# Side-chain changes in a nanobody designed against a bacterial DUF190 domain-containing protein

Target sequence: MDVYHIWCDLQLGSSDVEFADAVRAYLGRLAEDGRIAGHRLTRRKLGLGPRTLGEFQIEIDVEELAQLDRAFGEVSRREAPIESLHHAVNRHAARVEFALYRDFPDPGRVRGSERF

Starting nanobody (VHH) sequence: QVQLQESGGGLVQPGGSLRLSCAASGSISNFEFVGWYRQPPGKQREWVATINFLGRTNYADSVKGRFAISRDNAKNTVYLQMNDLKPEDTAVYYCNAIIFAFDSWGQGTQVTVSS

The two are predicted to dock like this:
């Protein structure tokens, strides 16, 4: 399983619950269509953590890079209804950061043949 | 934030070629997809080509075999090589970089194909 992590803040004056509804609608649609394997939205608790990370974190699970590639390929077409769902999320977001992680250990990390 | 600037547009005769450039102020290798789009006169913006972080390319049927998208990560630039240009290719061309919750658009560059 690969995990696409996104951190962001909200634009000044944005509603946090509207943002959450938009994220659920967008990523829920992608998951329902089999474009991604899962998603989760979390928010910073007690102000803990480095300031380089945004207030909100989105986790997007994909089974493999090919699934991620197909999902972004479709989003990049800018076609309804996906484009409007994407826009509803994007308009709230500020200071977006991202990283791609994979499950560890992974098949490439077997004893005596480790590689990254 | 990534800022994008298109260049390389101009006036060209049918059958001619142009190469568009999309320069980024950030690292393009961190985007899942970078794409070219175009808006013909009086029409909606339409997808032209994409390149992902693995270098996989996809094209609209109307440009397949004539256009080639590529990237140079050392220069933070994505290119669109346009060959065998037709009057139907006349449009403002835009580049776009997308991450799930964010995208960035350039200002556009005009391509005009006329005899």
């Amino acid at each position: 399983m690969d995990v696409y992590h996104i951190w962001c803040d909200l634009q000044l004056g944005s509603s946090d619950v509207e943002f959450a509804d938009a994220v659920r609608a967008y990523l829920g649609r992608l998951a329902e269509d089999g474009r991604i394997a899962g998603h989760r939205l979390t928010r910073r608790k007690l102000g803990l953590g480095p300031r380089t990370l945004g207030e909100f974190q989105i986790e997007i699970d994909v089974e493999e890079l090919a699934q991620l590639d197909r999902a972004f390929g479709e989003v990049s077409r800018r076609e309804a209804p996906i484009e409007s769902l994407h826009h509803a999320v994007n308009r709230h977001a500020a200071r977006v950061e991202f990283a791609l992680y994979r499950d560890f250990p992974d098949p490439g990390r077997v004893r005596g043949s480790e590689r990254f | 934030q990534v800022q994008l600037q298109e260049s390389g547009g101009g006036l060209v005769q049918p059958g001619g070629s142009l190469r568009l450039s999309c320069a980024a102020s950030g690292s393009i290798s961190n985007f899942e997809f970078v794409g070219w789009y175009r808006q013909p006169p009086g029409k909606q913006r339409e997808w032209v080509a994409t390149i992902n972080f693995l270098g996989r390319t996809n094209y609209a049927d109307s440009v397949k075999g004539r256009f080639a998208i590529s990237r140079d990560n050392a220069k933070n630039t994505v290119y669109l090589q346009m060959n065998d240009l037709k009057p139907e290719d006349t449009a403002v061309y835009y580049c776009n970089a997308i991450i799930f919750a964010f995208d960035s658009w350039g200002q556009g560059t005009q391509v005009t194909v006329s005899s």

The site combined strand residues of the target (Y4, I6, F98) with helical stretches running from L65 to R77 and from H86 to R91, and the loop residue R78. The binder approached it with all three CDRs and with framework residues Y37 and W47. Residues are numbered sequentially along each chain, not by an antibody scheme. All structures and binding outcomes here were predicted by computation, and none was measured in an assay.

Each mutant carried one change and was compared with the best design so far.

## F102S

Binder F102, in CDR3, rested against target V96. Modeling suggested that, upon its replacement by serine, the binder retained its affinity. S102 only grazed target H86 and N90, and contacts shifted elsewhere in the interface. The ring apparently contributed little that could not be made up, and the change was not kept.

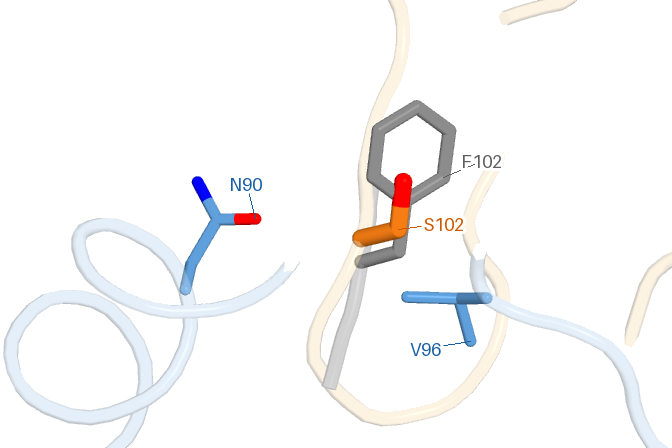
F102S near target N90 and V96, with the old side chain in gray, the new one in orange and target residues in blue. In every panel, a dashed line is a polar contact in that particular model; the text follows the consensus of the predictions, so the two can differ.

## R56F

Binder R56, in CDR2, formed a salt bridge with target D69. The R56F mutant was predicted to be less able to bind and was discarded. No reliable pose emerged, so its contacts could not be read. A hydrophobic ring is plausibly a poor neighbor for a carboxylate that had been paired with a positive charge.

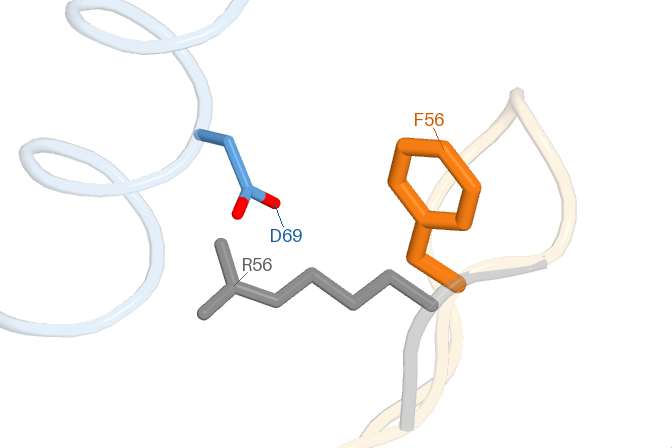
R56F beside target D69.

## D103Q

Binder D103, in CDR3, made a salt bridge with target R78, lay against H86 and hydrogen-bonded to N90 through both backbone and side chain. With glutamine here, predicted binding weakened, and the mutant was set aside. Its placement on the target was uncertain. Glutamine is longer and uncharged, so both the charge pairing and the hydrogen-bond geometry may have suffered.

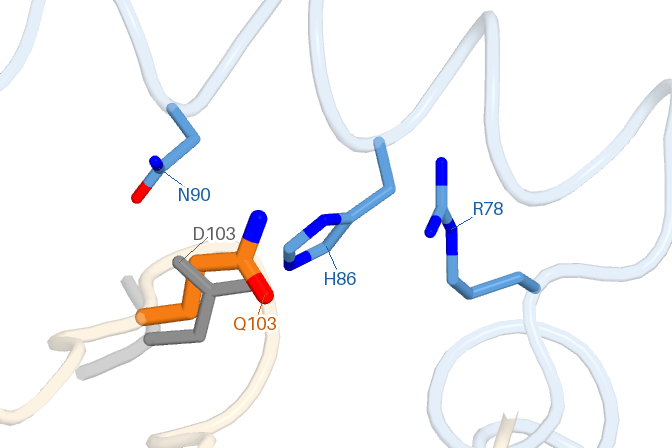
D103Q with target R78, H86 and N90.

## D103I

The same aspartate, with its links to target R78, H86 and N90, was changed to isoleucine. Modeling suggested that the binder lost affinity, and D103 stayed. Again there was no dependable pose. Since neither a neutral polar nor a hydrophobic side chain could stand in, this polar patch probably favored a short carboxylate.

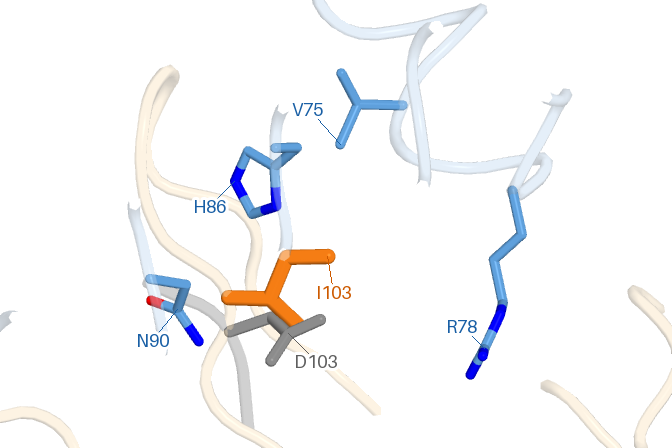
D103I with target V75, R78, H86 and N90.

## E32L

Binder E32, in CDR1, lay against target F72. The E32L mutant was predicted to bind better and became the best design so far. L32 kept the F72 contact and also reached target Y4, although binder I98 lost touch with target V75. Leucine can probably settle among these aromatic rings without the cost of stripping water from a charge.

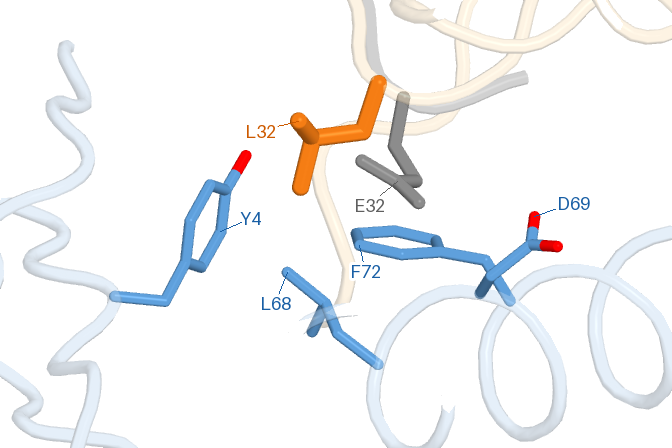
E32L with target Y4, L68, D69 and F72.

## N30S

Binder N30, in CDR1, touched target F98. With serine in its place, predicted binding held steady. S30 made no persistent contact with the target, which suggests that the asparagine's contact was worth little in itself. N30 was retained.

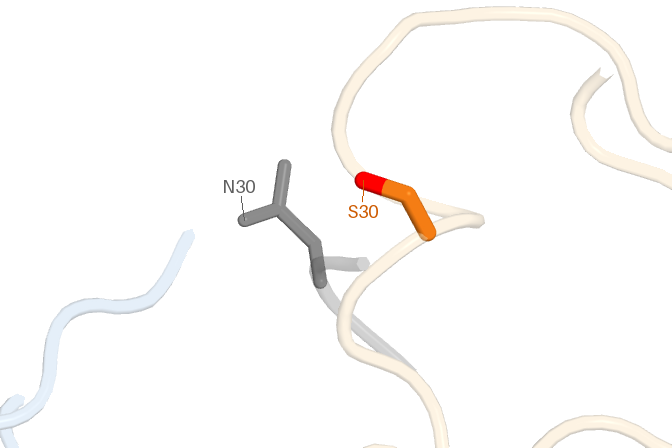
N30S, with the earlier binder laid onto the new pose and no target residue close enough to draw.

## F31Y

Binder F31, also in CDR1, only brushed target F98. Modeling suggested that, upon the change to tyrosine, the binder gained affinity, and F31Y was carried forward alongside E32L. Y31 packed against F98. No hydrogen bond to the target appeared for the added hydroxyl, so a better-seated ring is the likelier explanation.

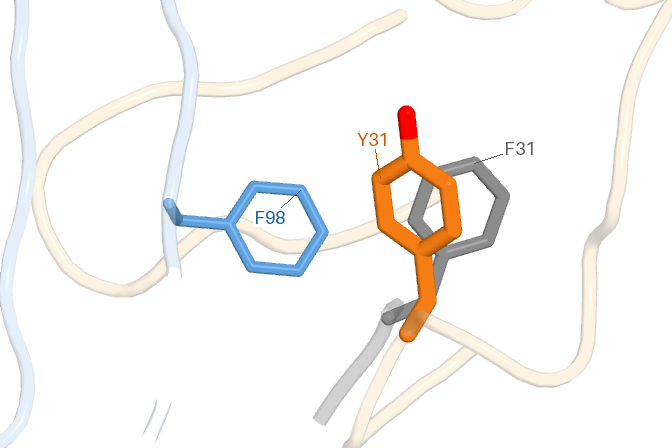
F31Y beside target F98.

## I99R

Binder I99, in CDR3, sat against target V96 and F98. The I99R mutant was expected to be less able to bind and was dropped. R99 still met F98 and formed a hydrogen bond to the backbone of V96. That bond presumably did not repay the cost of placing a long, flexible, charged side chain on a largely nonpolar surface.

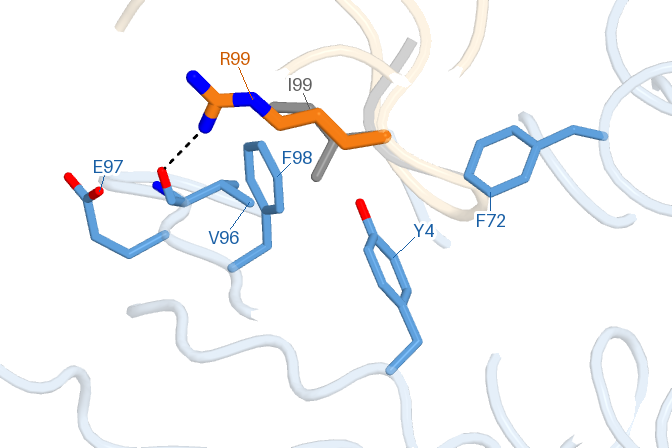
I99R with target Y4, F72, V96, E97 and F98.

## F100V

Binder F100, in CDR3, was nestled among target Y4, L27, L30, I60, L68, A71, F72 and V75, with a backbone hydrogen bond to Y26. With valine here, predicted binding weakened, so F100 stayed. V100 kept the hydrogen bond and touched Y4, I6, I60 and F72, but no longer reached L27, L30, L68, A71 or V75. Valine was probably too small to fill this hydrophobic pocket.

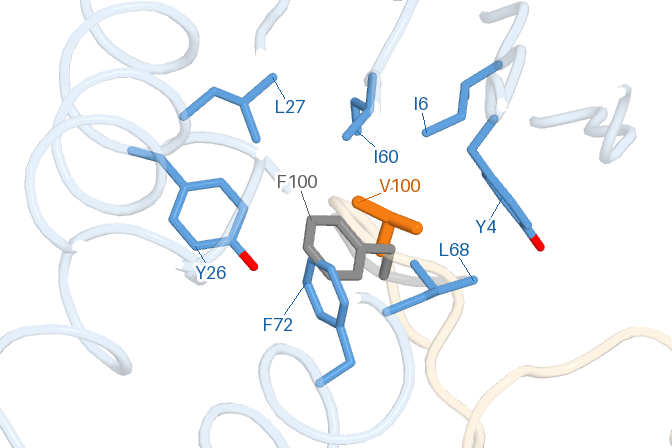
F100V with target Y4, I6, Y26, L27, I60, L68 and F72.

## N30F

Binder N30, still against target F98, was changed to phenylalanine. Modeling suggested a loss of affinity, and the change was not adopted. F30 also touched F98, while CDR3 contacts with target L30, F72 and V96 disappeared and others formed with Y4, L68 and S76. The bulky ring may have unsettled the neighboring loops without adding a useful contact of its own.

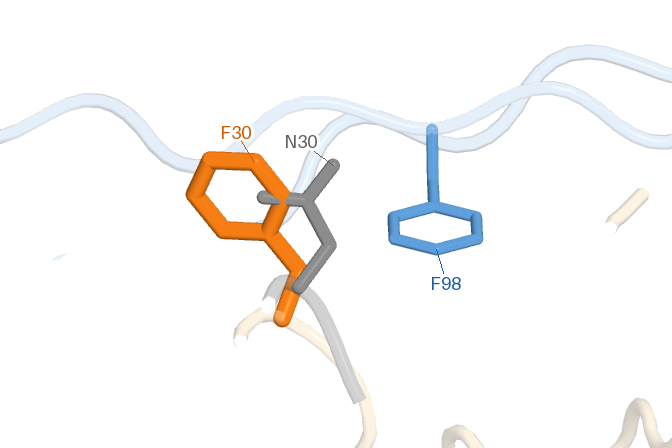
N30F beside target F98, with the earlier binder laid onto the new pose.

## N52V

Binder N52, in CDR2, hydrogen-bonded to target D69. The N52V mutant was predicted to be about as able to bind, and the best design so far was unchanged. V52 merely rested on D69, and the salt bridge from binder R56 was lost too. New hydrogen bonds, from the binder's F53 backbone to target D69 and from binder T50 to target S76, may have compensated. D69 thus seemed to accept more than one arrangement of polar partners.

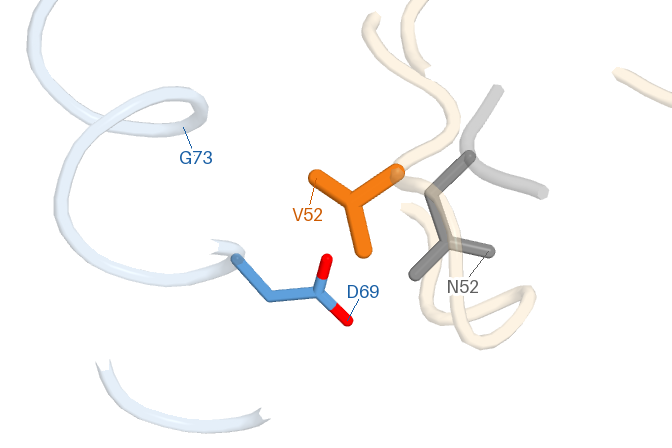
N52V with target D69 and G73.

## F102L

In the best design so far, binder F102 had come to lie against target I6, C8, I58, V89, N90, A93 and V96. With leucine here, predicted binding held steady, and the change was not kept. L102 left that patch and only skimmed target R78, H86 and N90. Binder F100 picked up target I6, which may have offset part of the loss. As with serine, the ring appeared dispensable despite its modeled contacts.

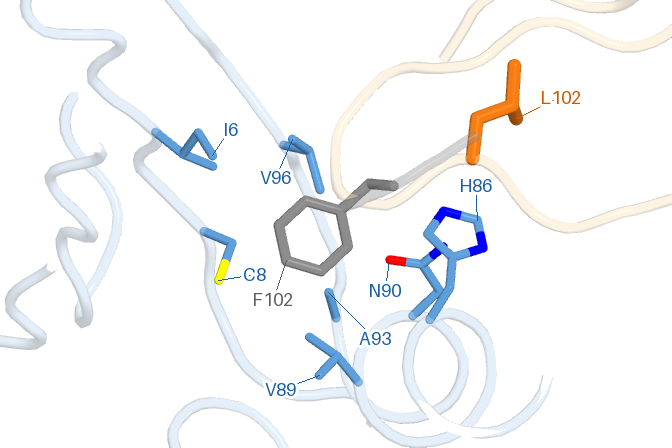
F102L with target I6, C8, H86, V89, N90, A93 and V96.

## N30G

Changing binder N30 to glycine removed the side chain that met target F98. Modeling suggested that the binder lost affinity, and N30 stayed. G30 made only a glancing contact with F98. That does not explain the result, because serine had been tolerated with no steady contact. Glycine may instead have made CDR1 too flexible.

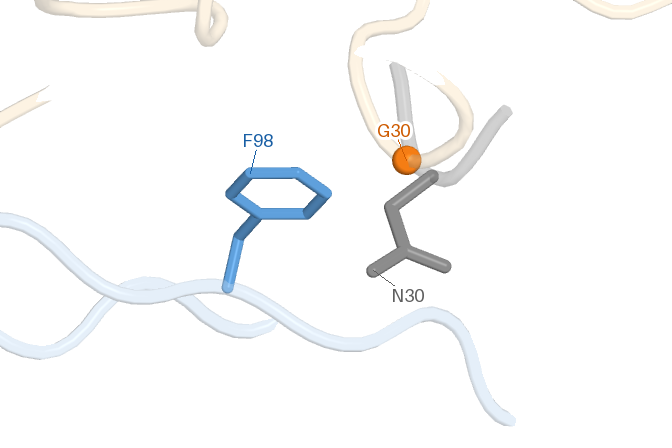
N30G beside target F98.

## I99P

Binder I99, against target V96 and F98, was changed to proline. The mutant was predicted to be better able to bind and became the best design so far, now carrying E32L, F31Y and I99P.

The binder shifted on the target, and P99 lay against target Y4. Binder F33 gained a contact with target S76, binder Y37 reached target R77, and binder D103 hydrogen-bonded to target H87. Binder F100 gave up target Y4 and its hydrogen bond to Y26, and binder N96 lost its bond to target R78. Proline is compact and nonpolar, unlike the arginine tried earlier, and restricts the backbone. It may have held CDR3 in a more favorable shape, although the rearrangement prevents crediting any single contact.

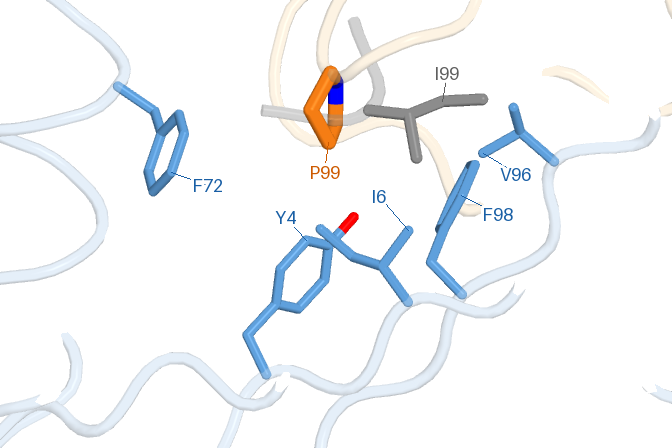
I99P with target Y4, I6, F72, V96 and F98.

## F53M

Binder F53, in CDR2, leaned on target L65. With methionine here, predicted binding was essentially unchanged, and F53 was retained. M53 found no lasting partner, and binder Y37 lost its contact with target R77. The L65 contact was probably peripheral.

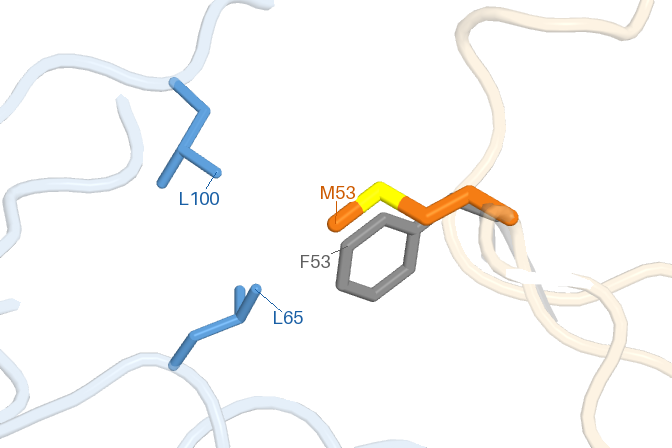
F53M with target L65 and L100.

## L32E

Binder L32, now among target Y4, L68 and F72, was returned to the original glutamate. Modeling suggested that the binder lost affinity, so leucine stayed. E32 touched only F72, and binder Y37 parted from target R77. This mirrored E32L and suggested that the preference for a nonpolar side chain had survived the shift in pose.

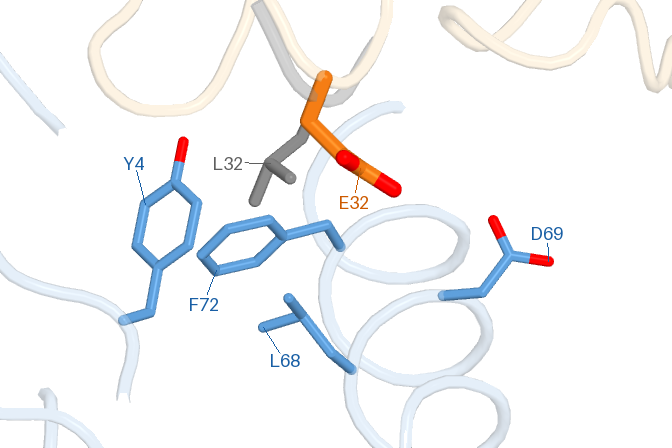
L32E with target Y4, L68, D69 and F72.

## L32D

The same leucine, against target Y4, L68 and F72, was changed to aspartate. The L32D mutant was expected to bind less well and was discarded. D32 reached only Y4, while binder N30 and Y37 lost their contacts with target F98 and R77, respectively. Both acidic residues covered less of this hydrophobic patch than leucine, and nearby target D69 may also have repelled them.

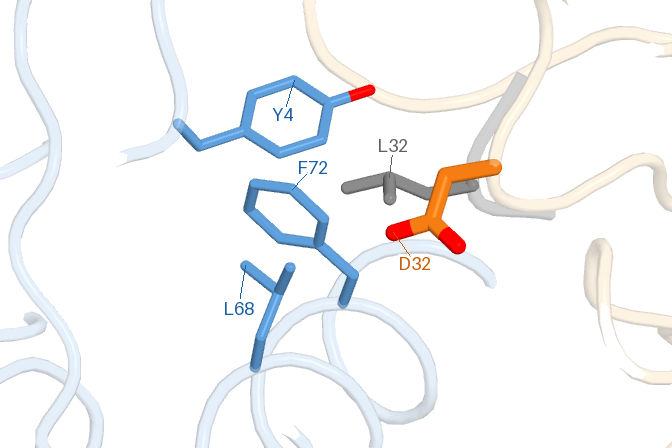
L32D with target Y4, L68 and F72.

## F102R

In the shifted pose, binder F102 made only a faint contact with target R78. With arginine here, predicted binding improved, and the change was kept. R102 hydrogen-bonded to target N90 through its backbone. Binder P99 gained target I6 and binder F100 gained target A93, while binder D103 packed less against target H87 and N90.

No salt bridge to the target appeared, so the contacts do not show why arginine helped. It may suit a now exposed position and let CDR3 settle. Serine and leucine, which made no clear difference, had been tried only before the shift.

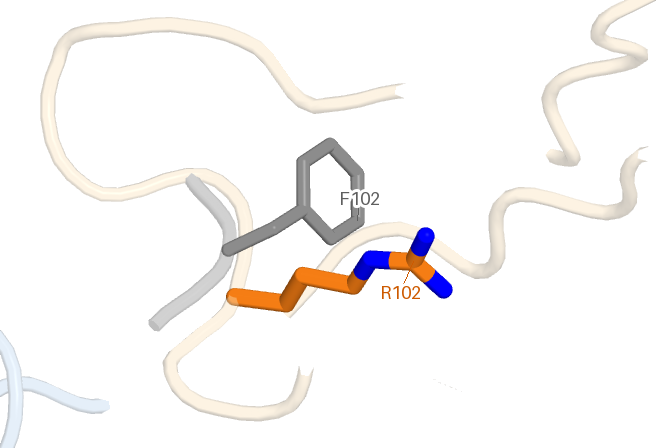
F102R, with no target residue close enough to draw.

## The final design

The best design overall combined F31Y, E32L, I99P and F102R. It was predicted to bind far better than the starting nanobody, and its interface was modeled with confidence.

Final sequence: QVQLQESGGGLVQPGGSLRLSCAASGSISNYLFVGWYRQPPGKQREWVATINFLGRTNYADSVKGRFAISRDNAKNTVYLQMNDLKPEDTAVYYCNAIPFARDSWGQGTQVTVSS

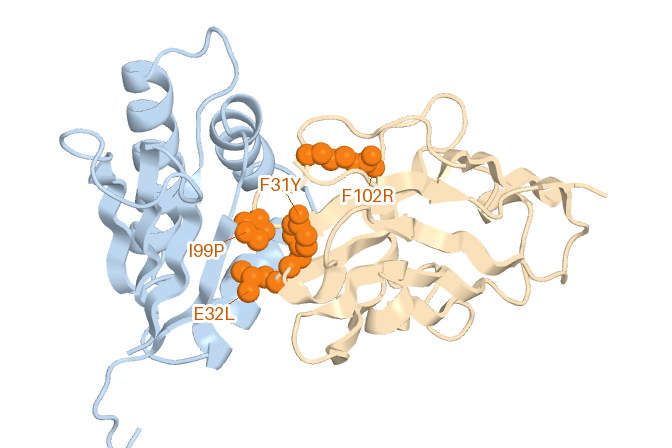
The whole final complex, with the target in pale blue, the binder in pale orange and the side chains that differ from the start as orange spheres.

## What the predictions favor against this target

The predictions favored nonpolar cover for target Y4, I6, L68, F72 and F98. This came from tyrosine at binder position 31, leucine at 32 and proline at 99, with binder F33 and I98 also against F72. Binder position 100 favored a large hydrophobic side chain, although this was tested only in the earlier pose. F100 ended against target I6, H86, V89, N90, A93 and V96, largely the patch once occupied by binder F102. Position 102 needed no ring and, in the shifted pose, did better with arginine.

Around this core, the models favored keeping polar partners for polar target residues. Binder N52 and R56 met target D69, though position 52 tolerated valine. Binder D103 resisted replacement in the starting pose and ended hydrogen-bonded to target H87 and against R91. Framework residues Y37, W47 and W105 covered target S76 to R78 but were never varied. Binder position 53 tolerated methionine, and position 30 did best with a small polar residue.

The changes to avoid, by these predictions, were acidic residues at binder position 32, arginine at 99, valine at 100, phenylalanine at 56, glycine or phenylalanine at 30, and loss of the carboxylate at 103.